The target is a MoaD family protein from unclassified Candidatus Bathyarchaeota.

Target sequence: MGEKDTLRVKVRYFTTLRELAGRAEEELVIKEGSTLADLIEEVASKYGKEAREYLYHRGKLERAYQAVYFLINGKNSKVLSGLKTRLRDGDVVAIIPPIGGGELEHGASSSPGKTAL

Starting nanobody, numbered sequentially rather than by an antibody scheme: EVQLVESGGGLVQAGGSLRLSCVASGINVRNALLAWYRQPPGNERDWVATIYLEYTWYADSVKGRFTVSRDNAKNTLYLQMNSLEPEDTATYYCWDGPHEIWGQGTLVTVSS

The two are predicted to dock like this:
Amino acid sequence: MGEKDTLRVKVRYFTTLRELAGRAEEELVIKEGSTLADLIEEVASKYGKEAREYLYHRGKLERAYQAVYFLINGKNSKVLSGLKTRLRDGDVVAIIPPIGGGELEHGASSSPGKTAL
Amino acid sequence: EVQLVESGGGLVQAGGSLRLSCVASGINVRNALLAWYRQPPGNERDWVATIYLEYTWYADSVKGRFTVSRDNAKNTLYLQMNSLEPEDTATYYCWDGPHEIWGQGTLVTVSS
Repeated sequence: MGEKDTLRVKVRYFTTLRELAGRAEEELVIKEGSTLADLIEEVASKYGKEAREYLYHRGKLERAYQAVYFLINGKNSKVLSGLKTRLRDGDVVAIIPPIGGGELEHGASSSPGKTAL
Repeated sequence: EVQLVESGGGLVQAGGSLRLSCVASGINVRNALLAWYRQPPGNERDWVATIYLEYTWYADSVKGRFTVSRDNAKNTLYLQMNSLEPEDTATYYCWDGPHEIWGQGTLVTVSS
């Protein structure tokens, strides 16, 4: 149980996923050898059909990967091994919505109620 | 159209400090997913730092020495680099995740 067959990974949620999960972040315990794809499935299974549709974008994980950004310890998963990236104990995964790079438009933002930084 | 323009690079002695700027157009840095990468001579690009909303992340090699920040009024991303080492010599790029746009880069040379 405290054996090396599980990993602890922190997952950070934003906007829609934050609302569906009811929390900004949590630790998940997953199997050693799990990939980013396995973690996404764990989250999708935990938070129901709406979370699954958000993450898999019409049933396709590849489309979600193109629309949603996954950071592993702040690093874009695309510069790692993408969905096949193996996770390590203590990793922090942030799931970033596709609209985080908004236009230079007056005050308009899809971000939840954040104050100016 | 999204554009990113880096500036502020130059020659600096080891132990010195330098602040890089990345002026953005076509996006709002306030809520953008932005990062700094660097490419040492003859090597591949390495991740340096990421900023999204109130969160920042740093590569282990720069933690405690580099700070990423932004100025929403100037629509500019910054990288403050302190305690520079010769190994920090690289072309530094800013990056916008959603559009996968890179700037042209700014060269930082740290002499021993």

Every structure and outcome here is a computed prediction, not a measurement.

## Design 1: Arg30→Tyr

Binder Arg30, in CDR1, only grazes target Leu117. In simulations of the complex, the Arg30→Tyr variant is predicted to bind about as favorably as the starting design, which stays in place. The tyrosine finds no steady partner. The pose shifts and binder Glu100 loses its salt bridge to target Lys78, with little apparent cost.

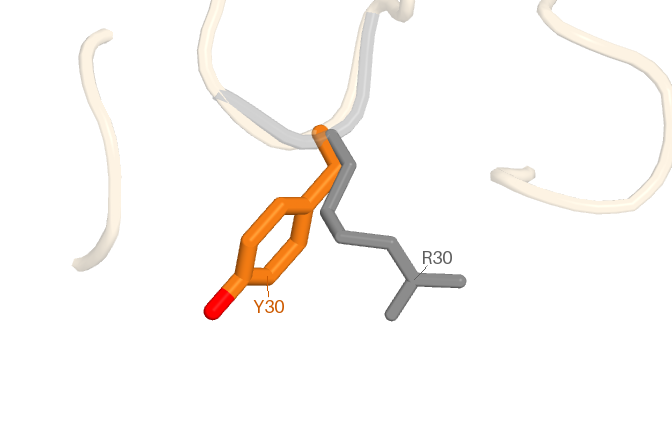
Arg30→Tyr, with the old side chain gray and the new one orange; target residues, blue in the close-ups, are too distant to appear here. Here and below, any dashes link polar atoms that lie close in one sampled model; the text counts only contacts that most of the models share.

## Design 2: Arg30→Met

The same arginine, with its faint contact to target Leu117, becomes a flexible, nonpolar methionine. This variant is predicted to engage the target about as strongly as the starting design and is not kept. Met30 also makes no lasting contact, suggesting that the position lies outside the working interface.

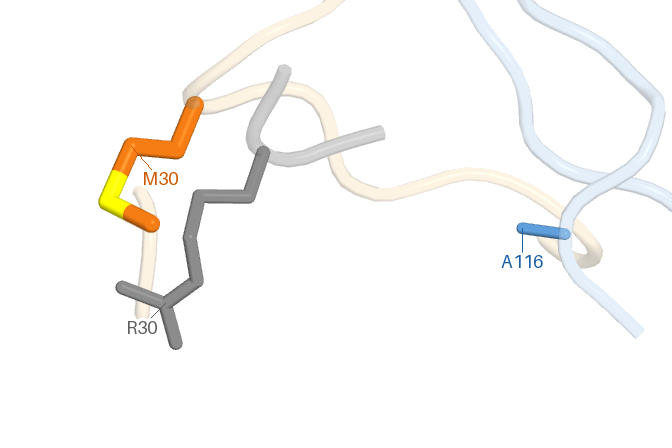
Arg30→Met, shown with target Ala116.

## Design 3: Tyr52→Val and Glu54→Pro

In CDR2, binder Tyr52 rests against target Phe14, Ile96 and Pro97, while Glu54 has no steady partner. I'd call this pair a predicted loser for binding. Val52 still touches target Phe14 and Ile96 but not Pro97, Pro54 contacts nothing consistently, and binder Leu53 leaves target Phe14. Either the smaller side chain or proline's constraint on the loop could be responsible.

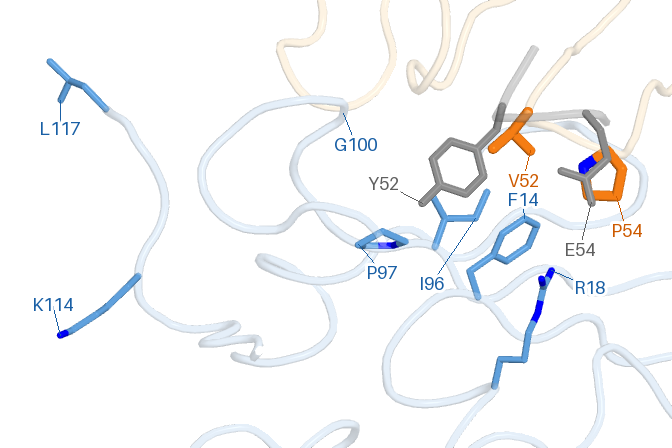
Tyr52→Val and Glu54→Pro, with target Phe14, Arg18, Ile96 and Pro97.

## Design 4: Tyr52→Met

Binder Tyr52 changes alone, exchanging the ring that covers target Phe14, Ile96 and Pro97 for a flexible chain. The predicted binding outlook is strongly negative. No reliable pose emerges, so there are no new contacts to read. Hydrophobic character alone seems insufficient here, and the patch may need a broad, rigid ring.

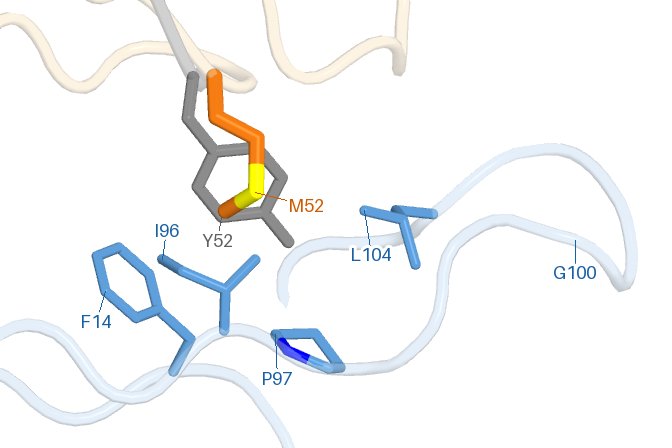
Tyr52→Met, with target Phe14, Ile96 and Pro97.

## Design 5: Leu33→Met and Pro98→Ile

Binder Leu33, in CDR1, nestles against target Tyr69, Leu71 and Ile96. Binder Pro98, in CDR3, touches target Tyr69 and hydrogen-bonds to it through the backbone. In simulations, the double mutant is predicted to bind less favorably than the starting design. Ile98 keeps both interactions and adds target Ile99, but Met33 loses target Ile96, and binder Gly97 loses its backbone hydrogen bond to target Tyr69. A poorer fit at position 33 is plausible, though not isolated.

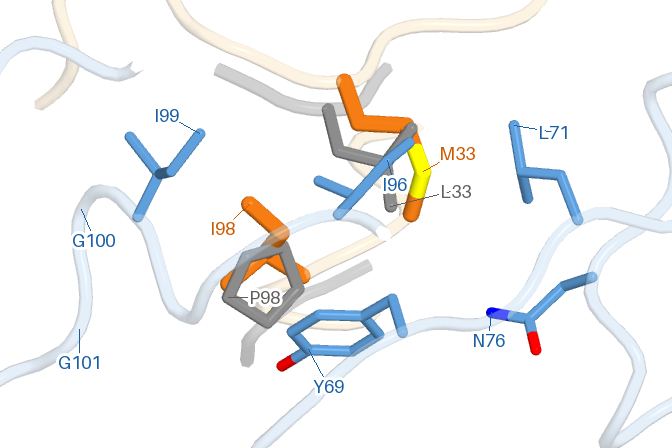
Leu33→Met and Pro98→Ile, with target Tyr69, Leu71, Ile96 and Ile99.

## Design 6: Trp57→Phe

Binder Trp57, in CDR2, lies across target Leu71, Asn73 and Gly74. The Trp57→Phe variant is predicted to engage the target less strongly than the starting design. Phe57 keeps target Gly74 but trades the other two for Arg12 and Ala94. Binder Tyr55 gains a hydrogen bond to target Arg18, while binder Leu53 leaves target Phe14 and binder Pro98 loses its bond to target Tyr69. A smaller ring with no polar group may hold this edge less well.

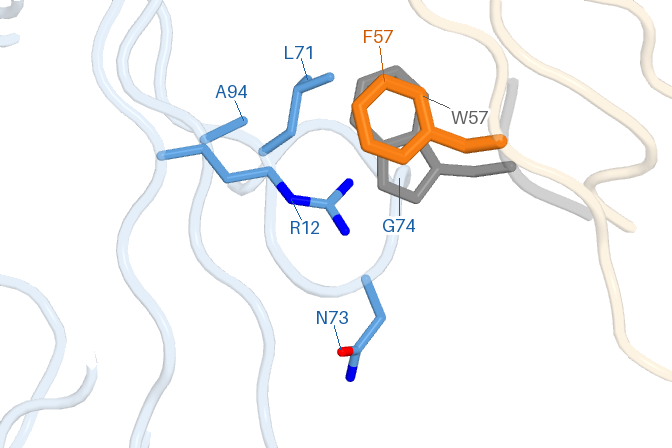
Trp57→Phe, with target Arg12, Leu71, Asn73, Gly74 and Ala94.

## Design 7: Leu33→Phe and Glu54→Met

Binder Leu33 meets target Tyr69, Leu71 and Ile96, and binder Glu54 has no steady contact. I'd call these mutations together a predicted loser for binding. Phe33 touches the same target residues in a shifted pose, and Met54 finds no partner. The contacts do not explain the decline.

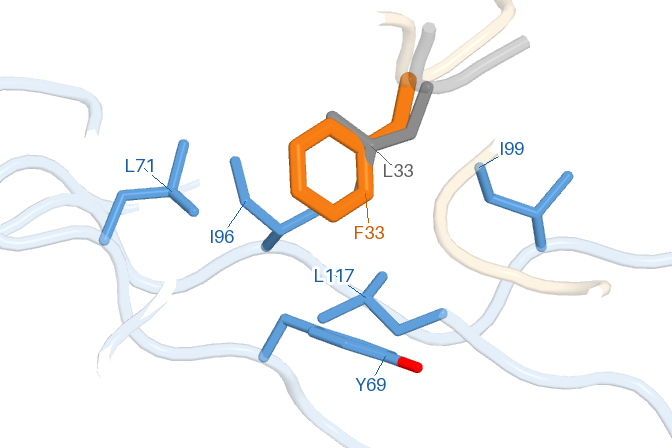
Leu33→Phe, with target Tyr69, Leu71, Ile96 and Ile99.

## Design 8: Tyr52→Asn and Tyr55→Phe

Both binder tyrosines touch target Phe14, with Tyr52 also covering Ile96 and Pro97, and Tyr55 lying against Arg12. The computed outlook for binding is strongly negative. The complex has no dependable pose. A small polar asparagine seems ill suited to the hydrophobic patch, although the lost hydroxyl at position 55 may also matter.

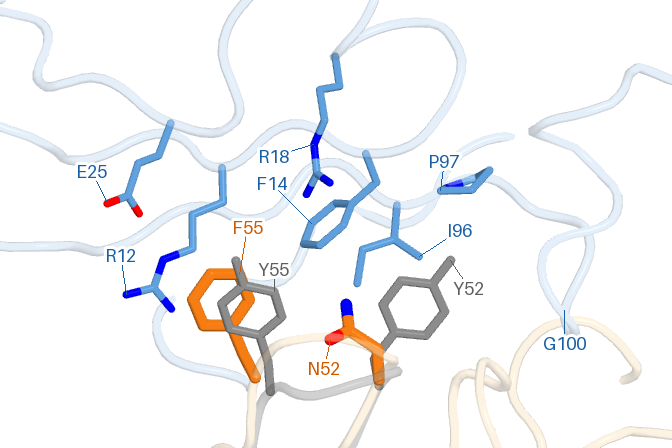
Tyr52→Asn and Tyr55→Phe, with target Arg12, Phe14, Ile96 and Pro97.

## Design 9: Gly26→Ser and Arg30→Leu

Binder Gly26 and Arg30 merely brush target Glu103 and Leu117, respectively. In simulations, this variant is expected to bind about as favorably as the starting design, which remains the best design so far. Neither new residue holds a contact, and binder Pro98 separates from target Tyr69. This part of CDR1 appears tolerant because it contributes so little.

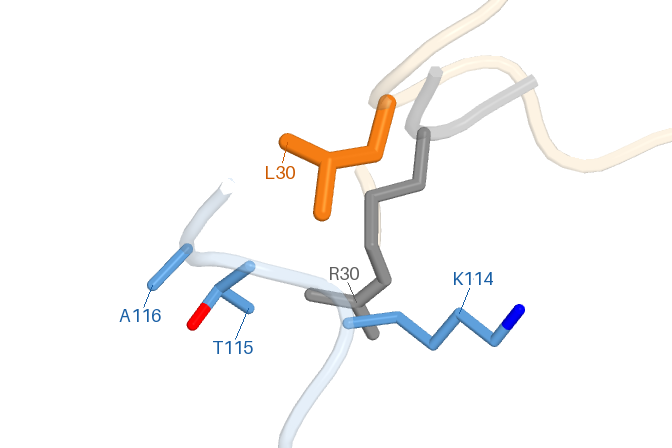
Arg30→Leu, with target Lys114, Thr115 and Ala116.

## Design 10: Leu53→Trp

Binder Leu53, in CDR2, leans on target Phe14. The Leu53→Trp variant is predicted to hold the target less strongly than the starting design. Trp53 sits against target Thr15 instead, and binder Pro98 no longer packs against target Tyr69. The bulky indole probably cannot take leucine's place beside the target phenylalanine.

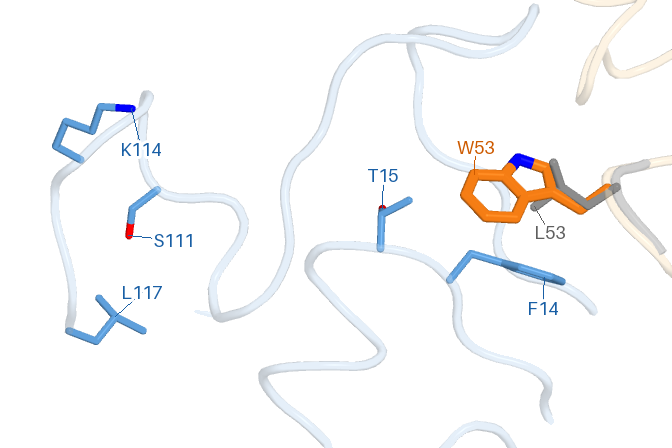
Leu53→Trp, with target Phe14 and Thr15.

## Design 11: Leu33→Phe and Leu53→Asn

Binder Leu33 touches target Tyr69, Leu71 and Ile96, and binder Leu53 touches target Phe14. I'd call the combination a loser for predicted binding. Phe33 retains its partners, but Asn53 has none, and binder Pro98 loses its packing against target Tyr69. Giving up target Phe14 may hurt, though Phe33 could share the blame.

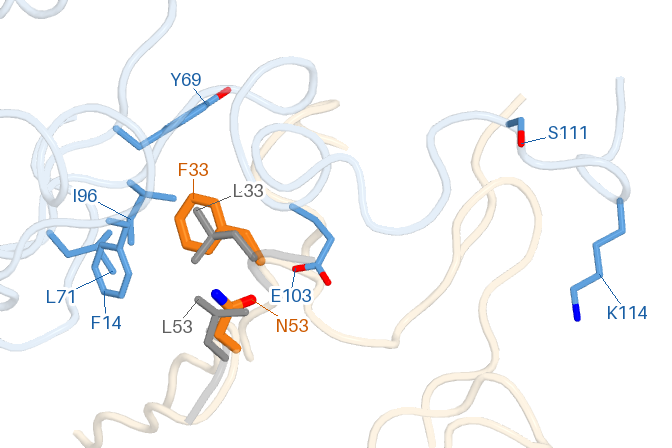
Leu33→Phe and Leu53→Asn, with target Phe14, Tyr69, Leu71 and Ile96.

## Design 12: Asn28→Thr and Gly97→Glu

Binder Asn28, in CDR1, has no steady contact, and binder Gly97, in CDR3, offers only a backbone hydrogen bond to target Tyr69. The predicted binding outlook is positive, and both mutations carry forward as the best design so far.

Glu97 packs against target Asn76 and hydrogen-bonds to it, while Thr28 stays off the interface. Binder Trp95 gives up target Asn76, and both the CDR3 backbone bonds to target Tyr69 and the salt bridge to target Lys78 disappear. A side chain that reaches target Asn76 probably outweighs these losses, though an indirect effect of Thr28 cannot be excluded.

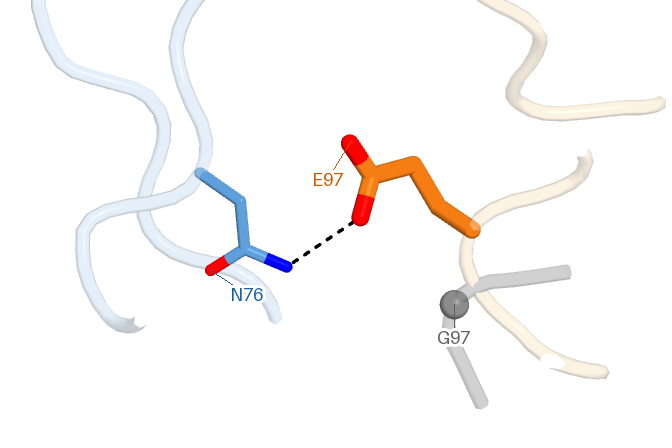
Gly97→Glu, with target Asn76.

## Design 13: Tyr52→Ile and Tyr55→Trp

Binder Tyr52 now touches target Phe14, Ile96 and Ile99, while binder Tyr55 lies against target Arg12 and Phe14. In simulations, this variant is predicted to bind less favorably than the best design so far. Trp55 adds target Glu25, and binder Glu54 forms a salt bridge with target Arg18, but Ile52 keeps only target Phe14. The result fits a need for a ring at position 52, without clearing Trp55.

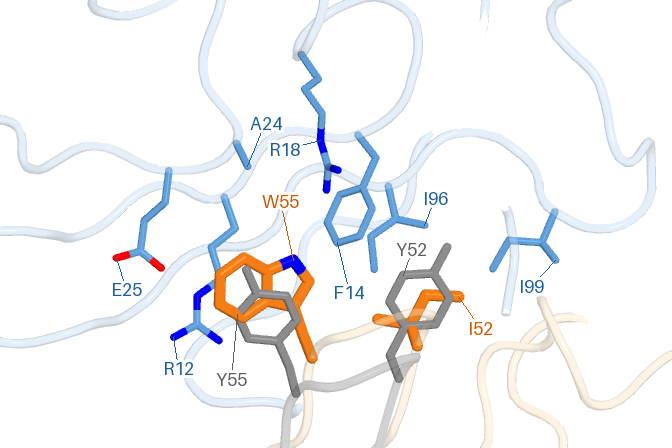
Tyr52→Ile and Tyr55→Trp, with target Arg12, Phe14, Arg18, Glu25, Ile96 and Ile99.

## Design 14: Leu53→Val and Glu97→His

Binder Leu53 contacts target Phe14, and binder Glu97 packs and hydrogen-bonds with target Asn76. The double mutant is predicted to engage the target less strongly than the best design so far. Val53 has no steady partner, and His97 only skims target Tyr69 and Asn76. Both losses probably count, and a salt bridge from binder Glu54 to target Arg18 does not make up for them.

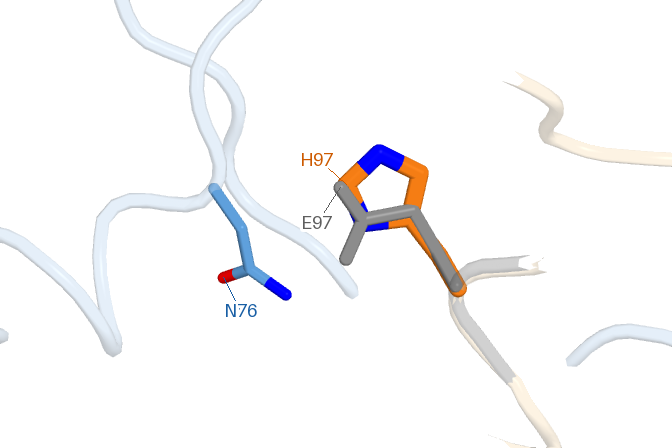
Glu97→His, with target Asn76 and the old binder overlaid on the new pose.

## Design 15: Trp57→Tyr and Glu97→Met

Binder Trp57 now covers target Leu71, Asn73, Gly74 and Ala94, and binder Glu97 holds target Asn76. I'd call this pair a predicted winner for binding, and it becomes the best design so far.

Tyr57 keeps target Asn73 and Gly74 and hydrogen-bonds to target Arg12, using a hydroxyl that phenylalanine lacks. Met97 gives up the hydrogen bond but packs against target Asn76 and Leu71, which the ring at position 57 no longer touches. The two may complement each other, and neither can be credited alone.

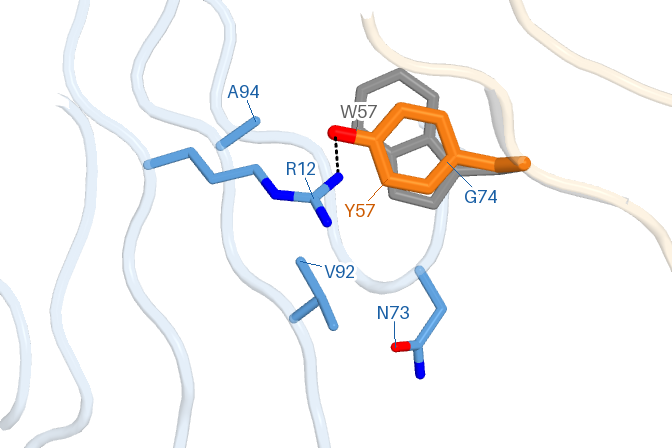
Trp57→Tyr, with target Arg12, Asn73, Gly74, Val92 and Ala94, and the old binder overlaid on the new pose.

## Design 16: Leu33→Ile and Tyr55→Phe

Binder Leu33 now contacts target Tyr69, Leu71, Ile96 and Ile99, and binder Tyr55 rests on target Arg12 and Phe14. The modelled binding outlook is negative relative to the best design so far. Phe55 keeps both partners, whereas Ile33 loses target Leu71 and Ile99. Branching nearer the backbone may suit this site poorly, though the missing hydroxyl could contribute.

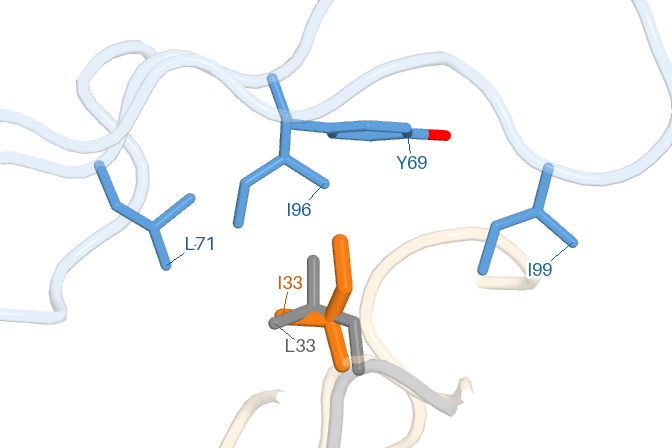
Leu33→Ile, with target Tyr69, Leu71, Ile96 and Ile99.

## Design 17: Leu33→Phe and Thr50→Ser

Binder Leu33 sits among target Tyr69, Leu71, Ile96 and Ile99. Binder Thr50, in CDR2, touches target Gly74 and hydrogen-bonds to its backbone. In simulations, this variant is expected to bind far less favorably than the best design so far. No trustworthy pose forms. Earlier Phe33 designs still docked, so losing threonine's methyl group may matter, but the surrounding sequence has also changed.

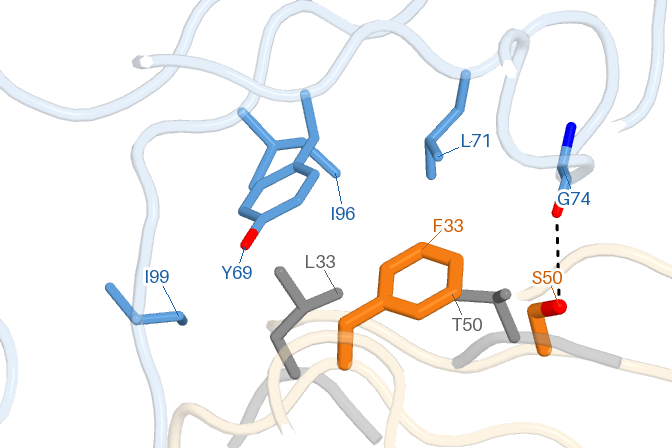
Leu33→Phe and Thr50→Ser, with target Tyr69, Leu71, Gly74, Ile96 and Ile99.

## Design 18: Tyr55→Lys

Binder Tyr55 lays its ring against target Arg12 and Phe14. The Tyr55→Lys variant is predicted to engage the target much less strongly than the best design so far. Lys55 keeps both contacts and forms a salt bridge with target Glu25, but brings a positive charge close to target Arg12. Binder Leu53 also slips off target Phe14. Repulsion and the loss of the ring probably outweigh the new ion pair.

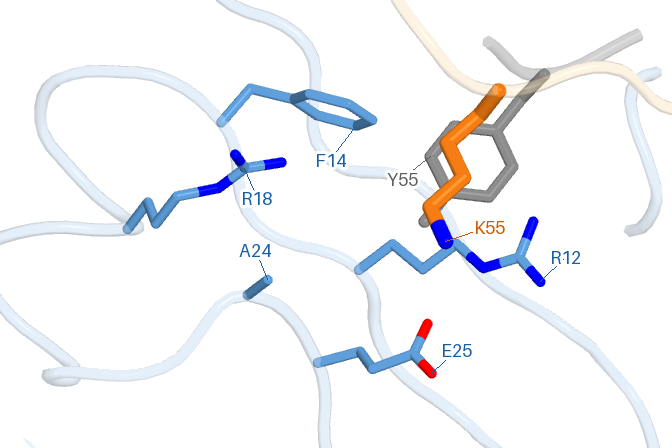
Tyr55→Lys, with target Arg12, Phe14, Arg18 and Glu25.

## Design 19: Pro98→Arg

Binder Pro98 now packs against target Tyr69 and Ile99. I'd call Pro98→Arg a winner for predicted binding against the best design so far, and it is kept. Arg98 preserves both contacts and adds a hydrogen bond to the backbone of target Pro97. Binder His99 takes up contact with target Ile99 as binder Leu33 releases it. Arginine probably suits this spot because its long chain can pack while the residue also donates a hydrogen bond, which proline cannot.

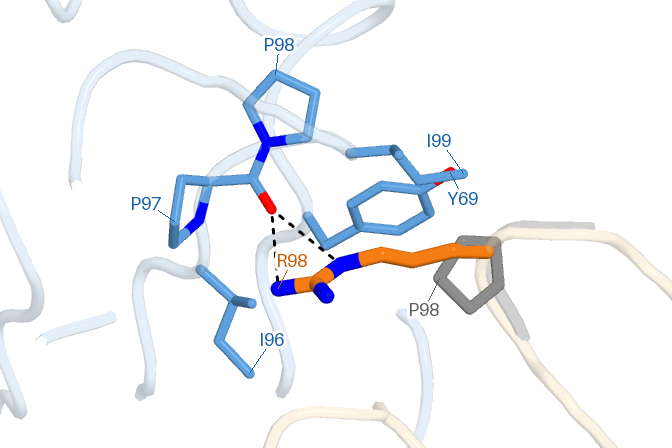
Pro98→Arg, with target Tyr69, Ile96, Pro97, Pro98 and Ile99, and the old binder overlaid on the new pose.

## What this target wants

The best design overall is design 19, which carries Asn28→Thr, Trp57→Tyr, Gly97→Met and Pro98→Arg. It has a confidently modelled interface and is predicted to bind far better than the starting design.

Final sequence: EVQLVESGGGLVQAGGSLRLSCVASGITVRNALLAWYRQPPGNERDWVATIYLEYTYYADSVKGRFTVSRDNAKNTLYLQMNSLEPEDTATYYCWDMRHEIWGQGTLVTVSS

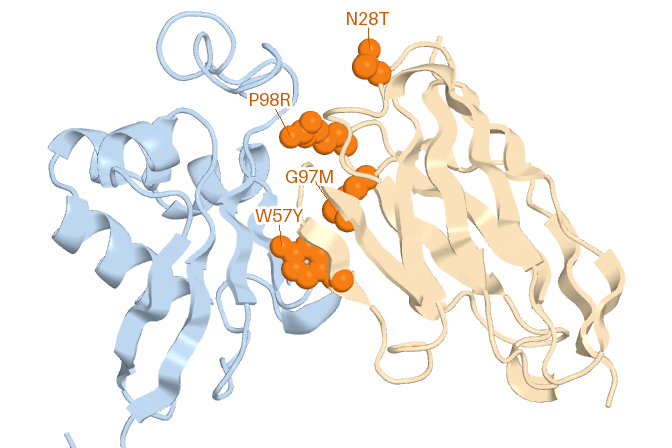
The final complex, with the target pale blue, the binder pale orange and the side chains that differ from the start as orange spheres.

The predictions favor close hydrophobic cover of target Phe14, Tyr69, Leu71 and Ile96. On the binder, that means leucine at position 33, tyrosine at 52, and leucine at 53 and tyrosine at 55 against target Phe14. Every design replacing one of these fares worse, although only positions 52, 53 and 55 are tested singly. Binder Thr50 and framework Trp47 hold the target loop at Gly74 and are worth retaining.

Around that core, the predictions favor side chains that combine packing with a hydrogen bond: binder Tyr57 to target Arg12, and binder Arg98 to the backbone of target Pro97. Position 97 appears to want a long, flexible side chain that reaches target Asn76, with methionine also covering target Leu71 and Tyr69 in the final complex. That methionine is tested only alongside Tyr57.

The models argue against removing the ring at binder position 52, losing the contact between position 53 and target Phe14, using phenylalanine at 57, or placing a positive charge at 55 beside target Arg12. Salt bridges are a poor guide on their own, since the final one between binder Glu54 and target Arg18 also appears in designs predicted to be weaker. The mutations tried at binder positions 26 and 30 make little predicted difference.